Side-chain replacements in a minibinder against a bacterial phosphoesterase

The target is a bacterial phosphoesterase.

Target sequence: MMRVGVISDTHLRSYDRDLAKKLAEHFKDVQMILHAGDITELSVLDMLEAPQVIAVLGNMDGFAAAQSLPAKRELKLEGFQIGLIHGYGPPNGLEERVRREFDDVDAIVFGHSHKPTNYLLNGLLYFNPGSAAGGRGHPKTVGMLTLGDSISGEIIEI

Starting binder sequence: QRSFTRSEARAYARRLRSEMREFAEDGLSDEDKEWYREEAEEALEYASDEEDRRRLQEALARLLRQ

The predicted pose of the binder on its target:
Amino acid sequence: MMRVGVISDTHLRSYDRDLAKKLAEHFKDVQMILHAGDITELSVLDMLEAPQVIAVLGNMDGFAAAQSLPAKRELKLEGFQIGLIHGYGPPNGLEERVRREFDDVDAIVFGHSHKPTNYLLNGLLYFNPGSAAGGRGHPKTVGMLTLGDSISGEIIEI
Amino acid sequence: QRSFTRSEARAYARRLRSEMREFAEDGLSDEDKEWYREEAEEALEYASDEEDRRRLQEALARLLRQ
């Protein structure tokens, strides 16, 4: 059983001690943390304590991040295929747009809308951890994926 | 809250204008129009280039009129 921390839309230009403390508590036992973009400064990833930290580029990320991060990633973890992408466009239709970016995946981890999303449709998990900064009418959240006999997600208010 | 460099703010404003133009052709719900109003207002807080501001305001006005 593997646990993966998921965070998105942090929207920070520098280290945030209070957020880092909360993240260390919620993610203390994870083997990996995924950041779905809108970071926005690469050094903010230093707040994420895990053996591996994997990120994708979001819409508001700076030029340094754009030179270092891909727009999307596909990961194979514990036999599951996971797509990681930020997303774009309006909230309506967002899941369809991110779905078109991947062929055969078991989960799509995305951000952008700041809306926590966690549902299974036709064998595919759609997972948006929401925004660690909140906004757009949504609370501050992160996510957790559990990879066991199946893949499942949990949204965590912080 | 957070700050962009001048160049980053310009890039964000220009990307947002392009996106609004693209999705306006598909017909936007009132919820989606509100989303873009919030995005545009945030982008305008950071933008200092008068031409980028003007073009973004024009794009938003056009989008909200449909």

All structures and binding effects described here are predicted by computation, and none has been measured.

Step 1. Glu38→Asp shortens a side chain in the binder's second helix that forms a salt bridge with target Arg136. The variant is expected to bind about as well as the starting design, which remains the running best. Asp38 still touches Arg136 but loses the bridge, suggesting that this particular ion pair is dispensable.

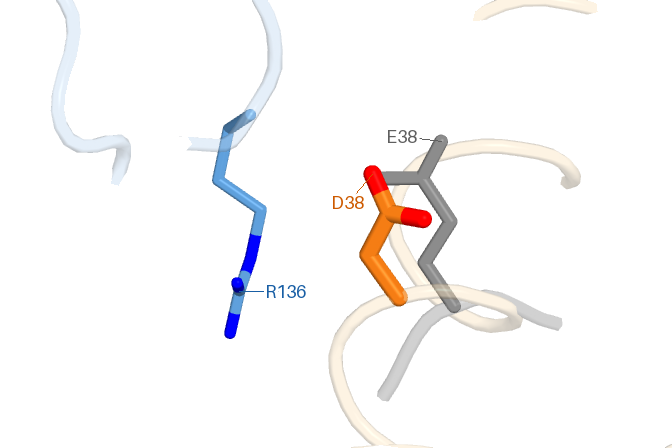
Glu38→Asp beside target Arg136, with the old side chain in gray, the new one in orange and the target in blue. These views use one predicted model apiece and draw its polar contacts as dashes; the text goes by what most predictions agree on, which may be fewer bonds.

Step 2. Arg2→Gln is combined with Asp32→Tyr. Arg2, near the binder's N-terminus, hydrogen-bonds to target His11 and touches Met60; Asp32, in the second helix, lies against target Pro90 and hydrogen-bonds to the Asn92 backbone. A far weaker binder is expected, and the pair is discarded. No reliable complex emerges. Tyrosine may fit poorly where a small carboxylate meets the backbone, but either replacement could be responsible.

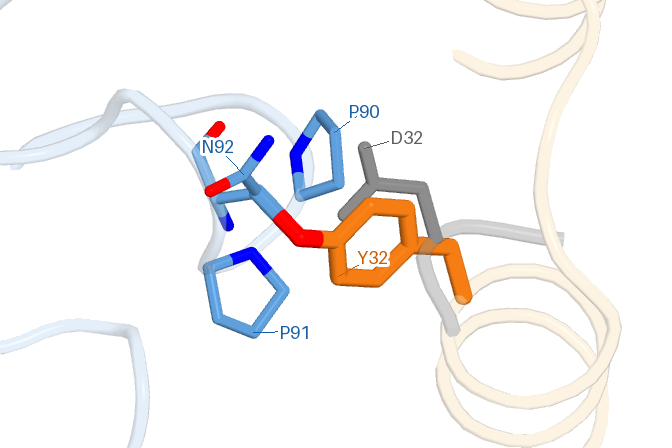
Asp32→Tyr with target Pro90, Pro91 and Asn92.

Step 3. Glu19→Ser and Tyr36→Trp alter a first-helix hydrogen bond to the backbone of target Gly89 and a second-helix ring resting on target Pro90. Predicted binding is essentially unchanged, and neither is kept. Ser19 makes no lasting contact, while Trp36 still covers Pro90. The proline appears to accept a larger ring, and the Gly89 bond seems inessential here.

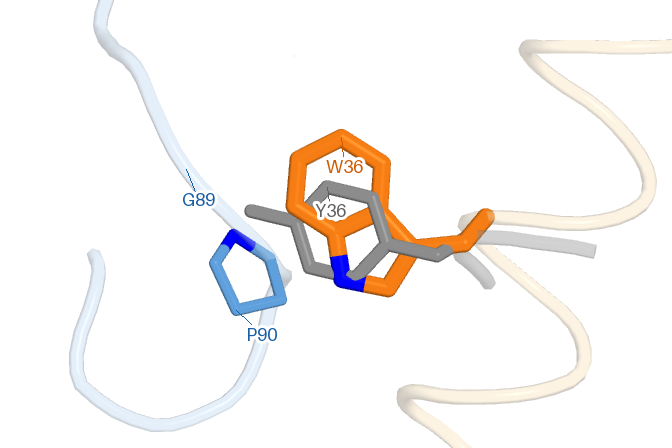
Tyr36→Trp with target Gly89 and Pro90.

Step 4. Ala11→Asn and Phe23→Met both fall in the first helix. Ala11 touches target Phe63, and Phe23 spans target Tyr88, Gly89, Pro90 and Arg97. This variant is expected to be a weaker binder and is dropped. Asn11 only grazes its surroundings, Met23 retains just Arg97, and binder Asp32 loses target Asn92. Reduced nonpolar contact at either replaced position could explain the decline.

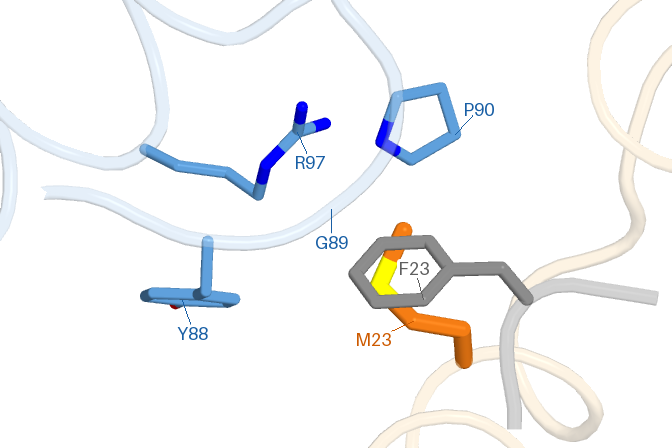
Phe23→Met with target Tyr88, Gly89, Pro90 and Arg97.

Step 5. Glu8→Gln accompanies Tyr36→Gln. Glu8, in the first helix, pairs with target Arg13, touches Gly62 and hydrogen-bonds to the Phe63 backbone; Tyr36 covers target Pro90. The expectation is a weaker binder, so the running best stands. Neutral Gln8 loses the salt bridge and bonds to the target's Met60 backbone instead, while Gln36 hardly reaches Pro90. Losing the charge, the ring or both plausibly costs binding.

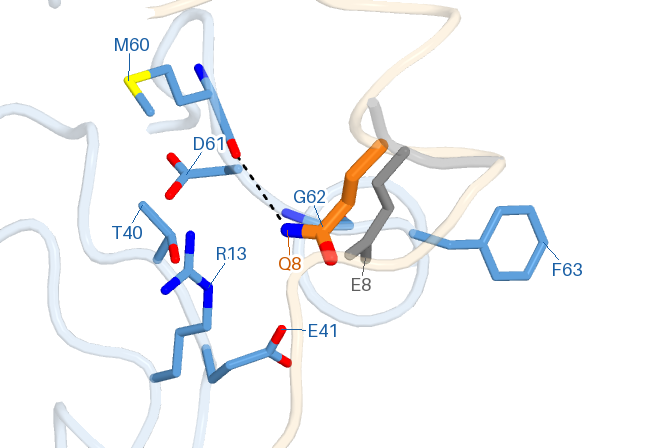
Glu8→Gln among target Arg13, Thr40, Glu41 and Met60 through Phe63.

Step 6. Glu8→Met and Phe23→Tyr change the acid facing target Arg13 and Phe63 and the ring lying across target Tyr88 to Pro90. Together they are expected to make a weaker binder, and they are set aside. Met8 touches only Gly62, having no carboxylate for the former polar contacts. Tyr23 keeps Gly89 and Pro90 but loses Tyr88 and Arg97, perhaps because its hydroxyl shifts the ring.

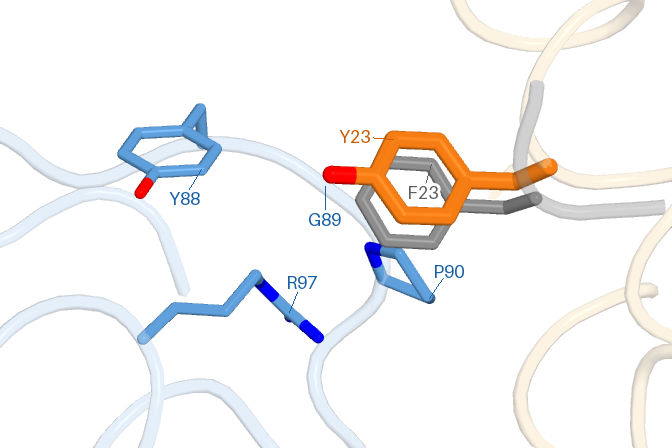
Phe23→Tyr with target Tyr88, Gly89, Pro90 and Arg97.

Step 7. Arg2→Asp reverses the charge beside target His11 and Met60, and Asp32→Ile replaces the hydrogen-bond partner of target Asn92. The result is expected to be a far weaker binder and is not retained. As in step 2, no dependable binding mode is found. Isoleucine cannot reproduce the aspartate's hydrogen bond, but the two positions again change together, so their effects cannot be separated.

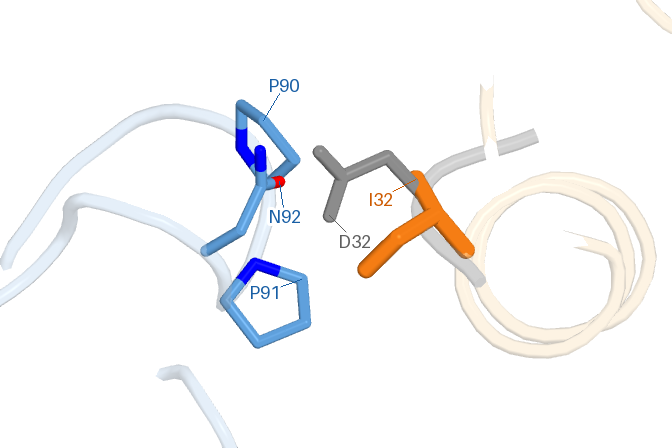
Asp32→Ile with target Pro90, Pro91 and Asn92.

Step 8. Glu42→Arg acts alone on a second-helix residue that forms a salt bridge with target Arg136. A much weaker binder is expected, leaving the running best in place. The complex cannot be modelled with confidence. A likely cause is repulsion, since a long, positive side chain now occupies the place of the arginine's acidic partner.

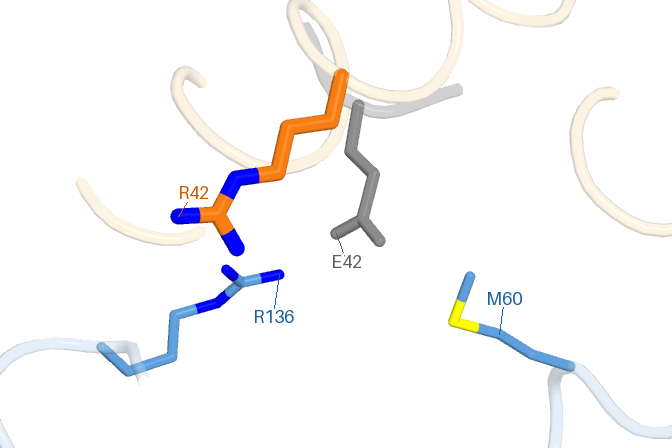
Glu42→Arg superposed on the earlier design's pose, with target Met60 and Arg136.

Step 9. Glu31→Gly removes a second-helix side chain that has no persistent target contact. The variant is expected to be an equally good binder and is not adopted. Gly31 makes no contact either, so the interface probably has little to lose, although glycine generally destabilizes helices.

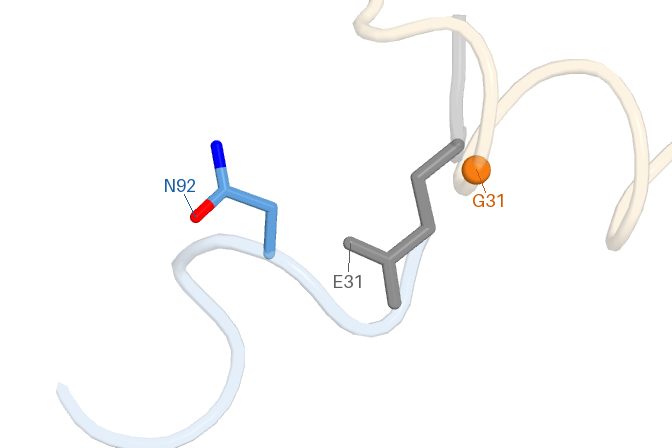
Glu31→Gly near target Asn92.

Step 10. Glu39→Asp shortens another second-helix acid that lies against target Arg136 and pairs with its charge. Predicted binding stays about level, and Glu39 is retained. Asp39 keeps the salt bridge; binder Glu42 loses its own, while the backbone of binder Trp35 gains a hydrogen bond to Arg136. The arginine seems to tolerate rearranged partners while its surroundings stay acidic.

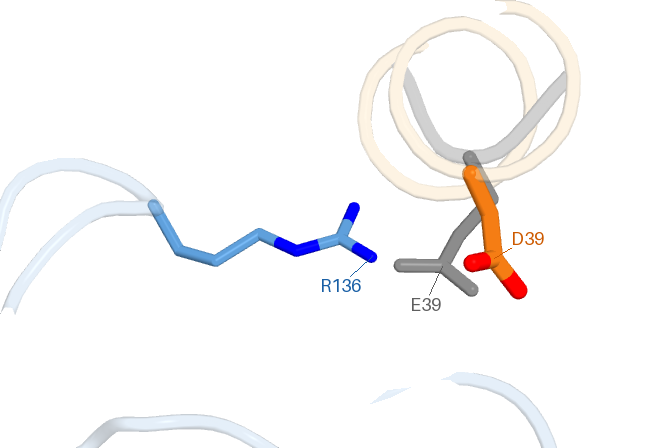
Glu39→Asp with target Arg136.

Step 11. Glu19→Asp and Glu38→Asp shorten the acids that bond to target Gly89 and Arg136, respectively. This combination is expected to be a stronger binder and becomes the running best. Asp19 only brushes Gly89, and Asp38 touches Arg136 without a salt bridge. Elsewhere, binder Glu42 gains a hydrogen bond to target His11, while binder Tyr12 and Tyr46 reach target Asn59 and Met60. Asp38 alone changed little in step 1, and the replaced residues' own contacts do not explain the gain; a subtle repositioning may.

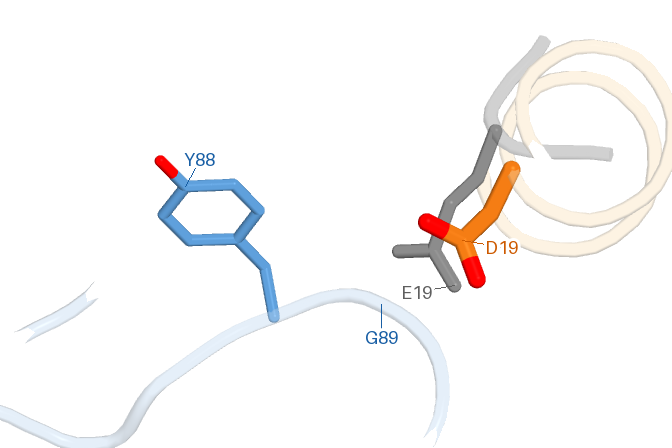
Glu19→Asp with target Tyr88 and Gly89.

Step 12. Tyr36→Ile is paired with Glu42→Tyr. Tyr36 rests on target Pro90, and Glu42 now engages target His11, Met60 and Arg136. The pair is expected to give a far weaker binder and is abandoned. No trustworthy arrangement is obtained. Removing both the ring over the proline and a charge beside the arginine may be too disruptive, though their shares are unknown.

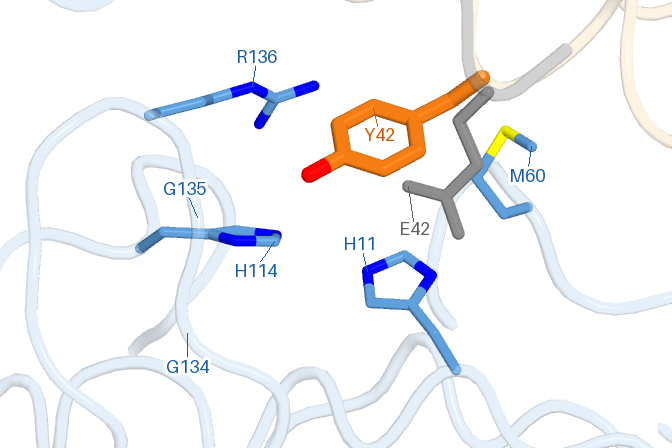
Glu42→Tyr with target His11, Met60, His114, Gly134, Gly135 and Arg136.

Step 13. Tyr36→Trp and Asp38→Phe enlarge the residues touching target Pro90 and Arg136. A weaker binder is the expected result, and neither is carried forward. Both new rings keep those contacts, but binder Ser7 loses target Phe63. Because Trp36 was tolerated in step 3, the lost negative charge near Arg136 is the likelier cause, though it is not isolated.

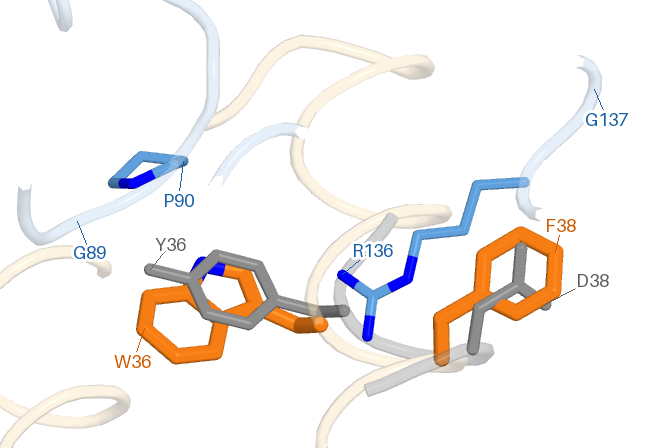
Tyr36→Trp and Asp38→Phe with target Gly89, Pro90, Arg136 and Gly137.

Step 14. Ser7→Ala, Asp19→Glu and Trp35→Phe are made together. Ser7, in the first helix, touches target Phe63, and Asp19 skims target Gly89. Trp35, in the second helix, contacts target Pro90, Pro91, His112 and Arg136 and hydrogen-bonds to the Ser113 backbone. The variant is expected to be a stronger binder, and all three enter the running best. Ala7 stays against Phe63, Glu19 recovers the Gly89 hydrogen bond, and Phe35 keeps most of the tryptophan's neighbors without its hydrogen bond. Binder Glu31 also pairs with target Lys115. A less polar neighbor for Phe63, a longer reach to Gly89 and a smaller ring could each contribute.

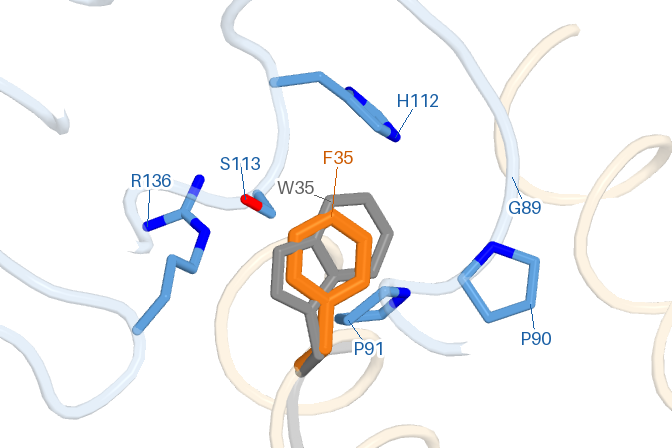
Trp35→Phe with target Gly89, Pro90, Pro91, His112, Ser113 and Arg136.

Step 15. Tyr12→Phe removes the hydroxyl from a first-helix ring touching target Asn59 and Met60, while Asp32→Glu lengthens the acid bonded to target Asn92. These are expected to yield a weaker binder and are left behind. Phe12 keeps only Met60 and Glu32 only Pro90; binder Arg15 and Glu19 also lose their hydrogen bonds to the target backbone. Glutamate may be too long to meet Asn92, although Phe12 could share the cost.

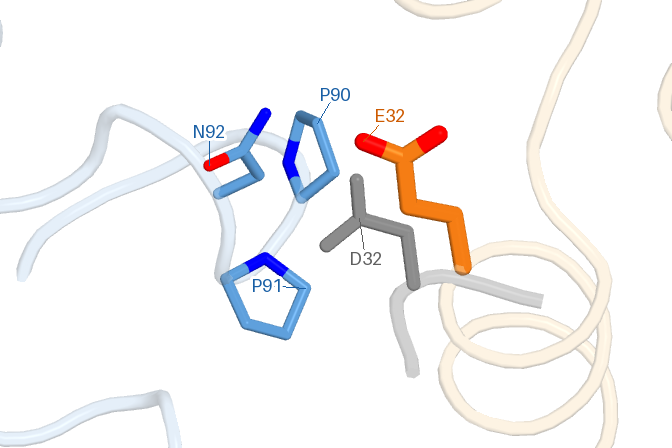
Asp32→Glu with target Pro90, Pro91 and Asn92.

Step 16. Ala11→Thr, Tyr36→Leu and Glu39→Asp change residues that contact target Phe63, Pro90 and Arg136, respectively. The expected outcome is a far weaker binder, so the running best is unchanged. Each new residue keeps its partner, but the bonds from binder Arg15 to target Asn59 and from binder Glu31 to target Lys115 disappear. The contacts do not fully explain so large a drop. Asp39 was tolerated in step 10, which points tentatively to the branched Thr11 or the nonaromatic Leu36.

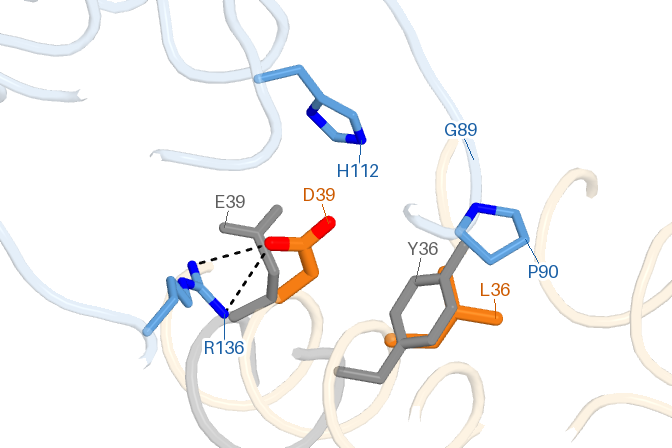
Glu39→Asp and Tyr36→Leu with target Gly89, Pro90, His112 and Arg136.

Step 17. Glu19→Asn and Glu42→Asn substitute short amides for the acid bonded to target Gly89 and the acid linking target His11 and Arg136. This design is expected to be a much weaker binder and is rejected. Asn19 scarcely meets Gly89, and Asn42 has no stable contact. Since shorter residues at position 19 were tolerated in steps 3 and 11, the loss of Glu42 probably matters more.

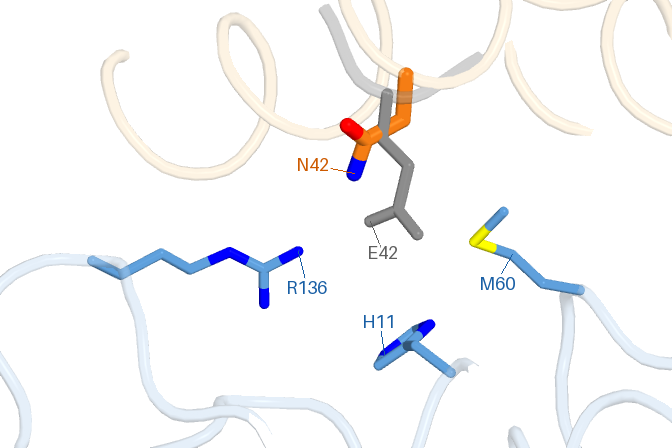
Glu42→Asn with target His11, Met60 and Arg136.

Step 18. Tyr12→Ile alone exchanges the ring against target Asn59 and Met60 for a branched aliphatic side chain. A stronger binder is expected, and it becomes the running best. Ile12 touches only Met60, but binder Glu39 now hydrogen-bonds to Asn59 and contacts Met60, and binder Phe4 reaches target Gly62. Although binder Glu42 and Tyr46 leave Met60, the smaller residue may let its neighbors settle more favorably around this target loop.

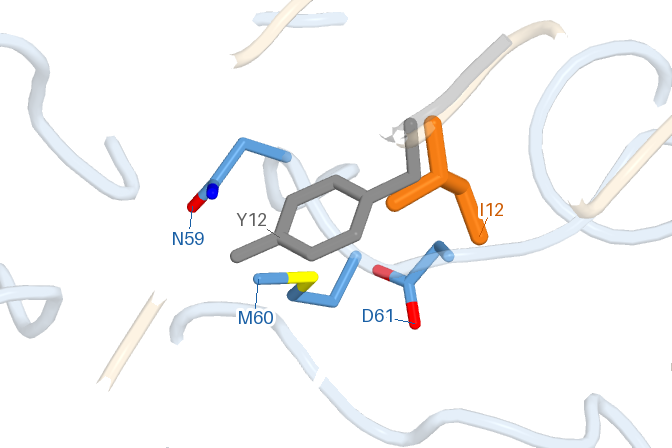
Tyr12→Ile with target Asn59, Met60 and Asp61.

Step 19. Glu8→Phe and Ala11→Tyr place rings where Glu8 hydrogen-bonds to the backbone of target Phe63 and Ala11 touches that residue. The variant is expected to be a far weaker binder and is not kept. Phe8 contacts only target Gly62, while Tyr11 meets Gly62 and Phe63. Binder Phe4, Ala7 and Arg15 all lose contacts, suggesting that the added bulk displaces the first helix, on top of the lost hydrogen bond.

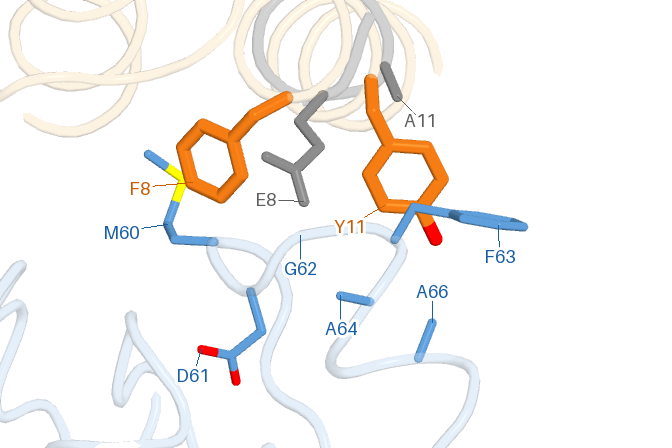
Glu8→Phe and Ala11→Tyr with target Met60 through Ala64 and Ala66.

The best design overall is that of step 18, which is expected to be a far stronger binder than the start and has a confidently modelled interface. It carries Ser7→Ala, Tyr12→Ile, Trp35→Phe and Glu38→Asp, with position 19 back at glutamate.

Final binder sequence: QRSFTRAEARAIARRLRSEMREFAEDGLSDEDKEFYRDEAEEALEYASDEEDRRRLQEALARLLRQ

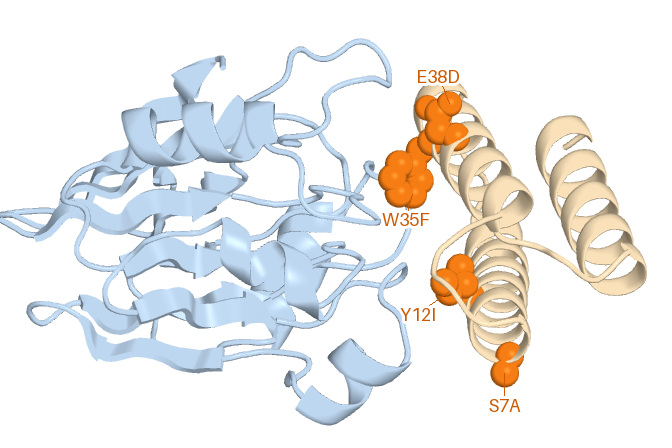
The final complex, with the target in pale blue, the binder in pale orange and side chains that differ from the start as orange spheres.

Around target Asn59 to Phe63, the predictions favor compact nonpolar residues on the binder's first helix: alanine at positions 7 and 11 against Phe63, and isoleucine at 12 against Met60, the only gain traced to a lone replacement. Glu8 supplies a hydrogen bond to the Phe63 backbone. Variants that remove this acid or enlarge Ala11 all fare worse, though each carries other changes.

Along target Tyr88 to Asn92 and nearby His112 and Ser113, the predictions favor aromatic binder residues, with phenylalanine at 23 and 35 and tyrosine, or possibly tryptophan, at 36. Short, acidic Asp32 suits the Asn92 backbone, while positions 19 and 31 appear more forgiving. Arg2 is changed only alongside Asp32, so its value is unresolved.

Facing target Arg136, the predictions favor an acidic cluster at binder positions 38, 39 and 42. Either acid is tolerated at 38 and 39, whereas every variant lacking Glu42, which also bonds to target His11, is predicted to bind far more weakly. The changes to avoid are positive or neutral residues in this cluster, nonaromatic residues over Pro90, and added bulk beside Phe63.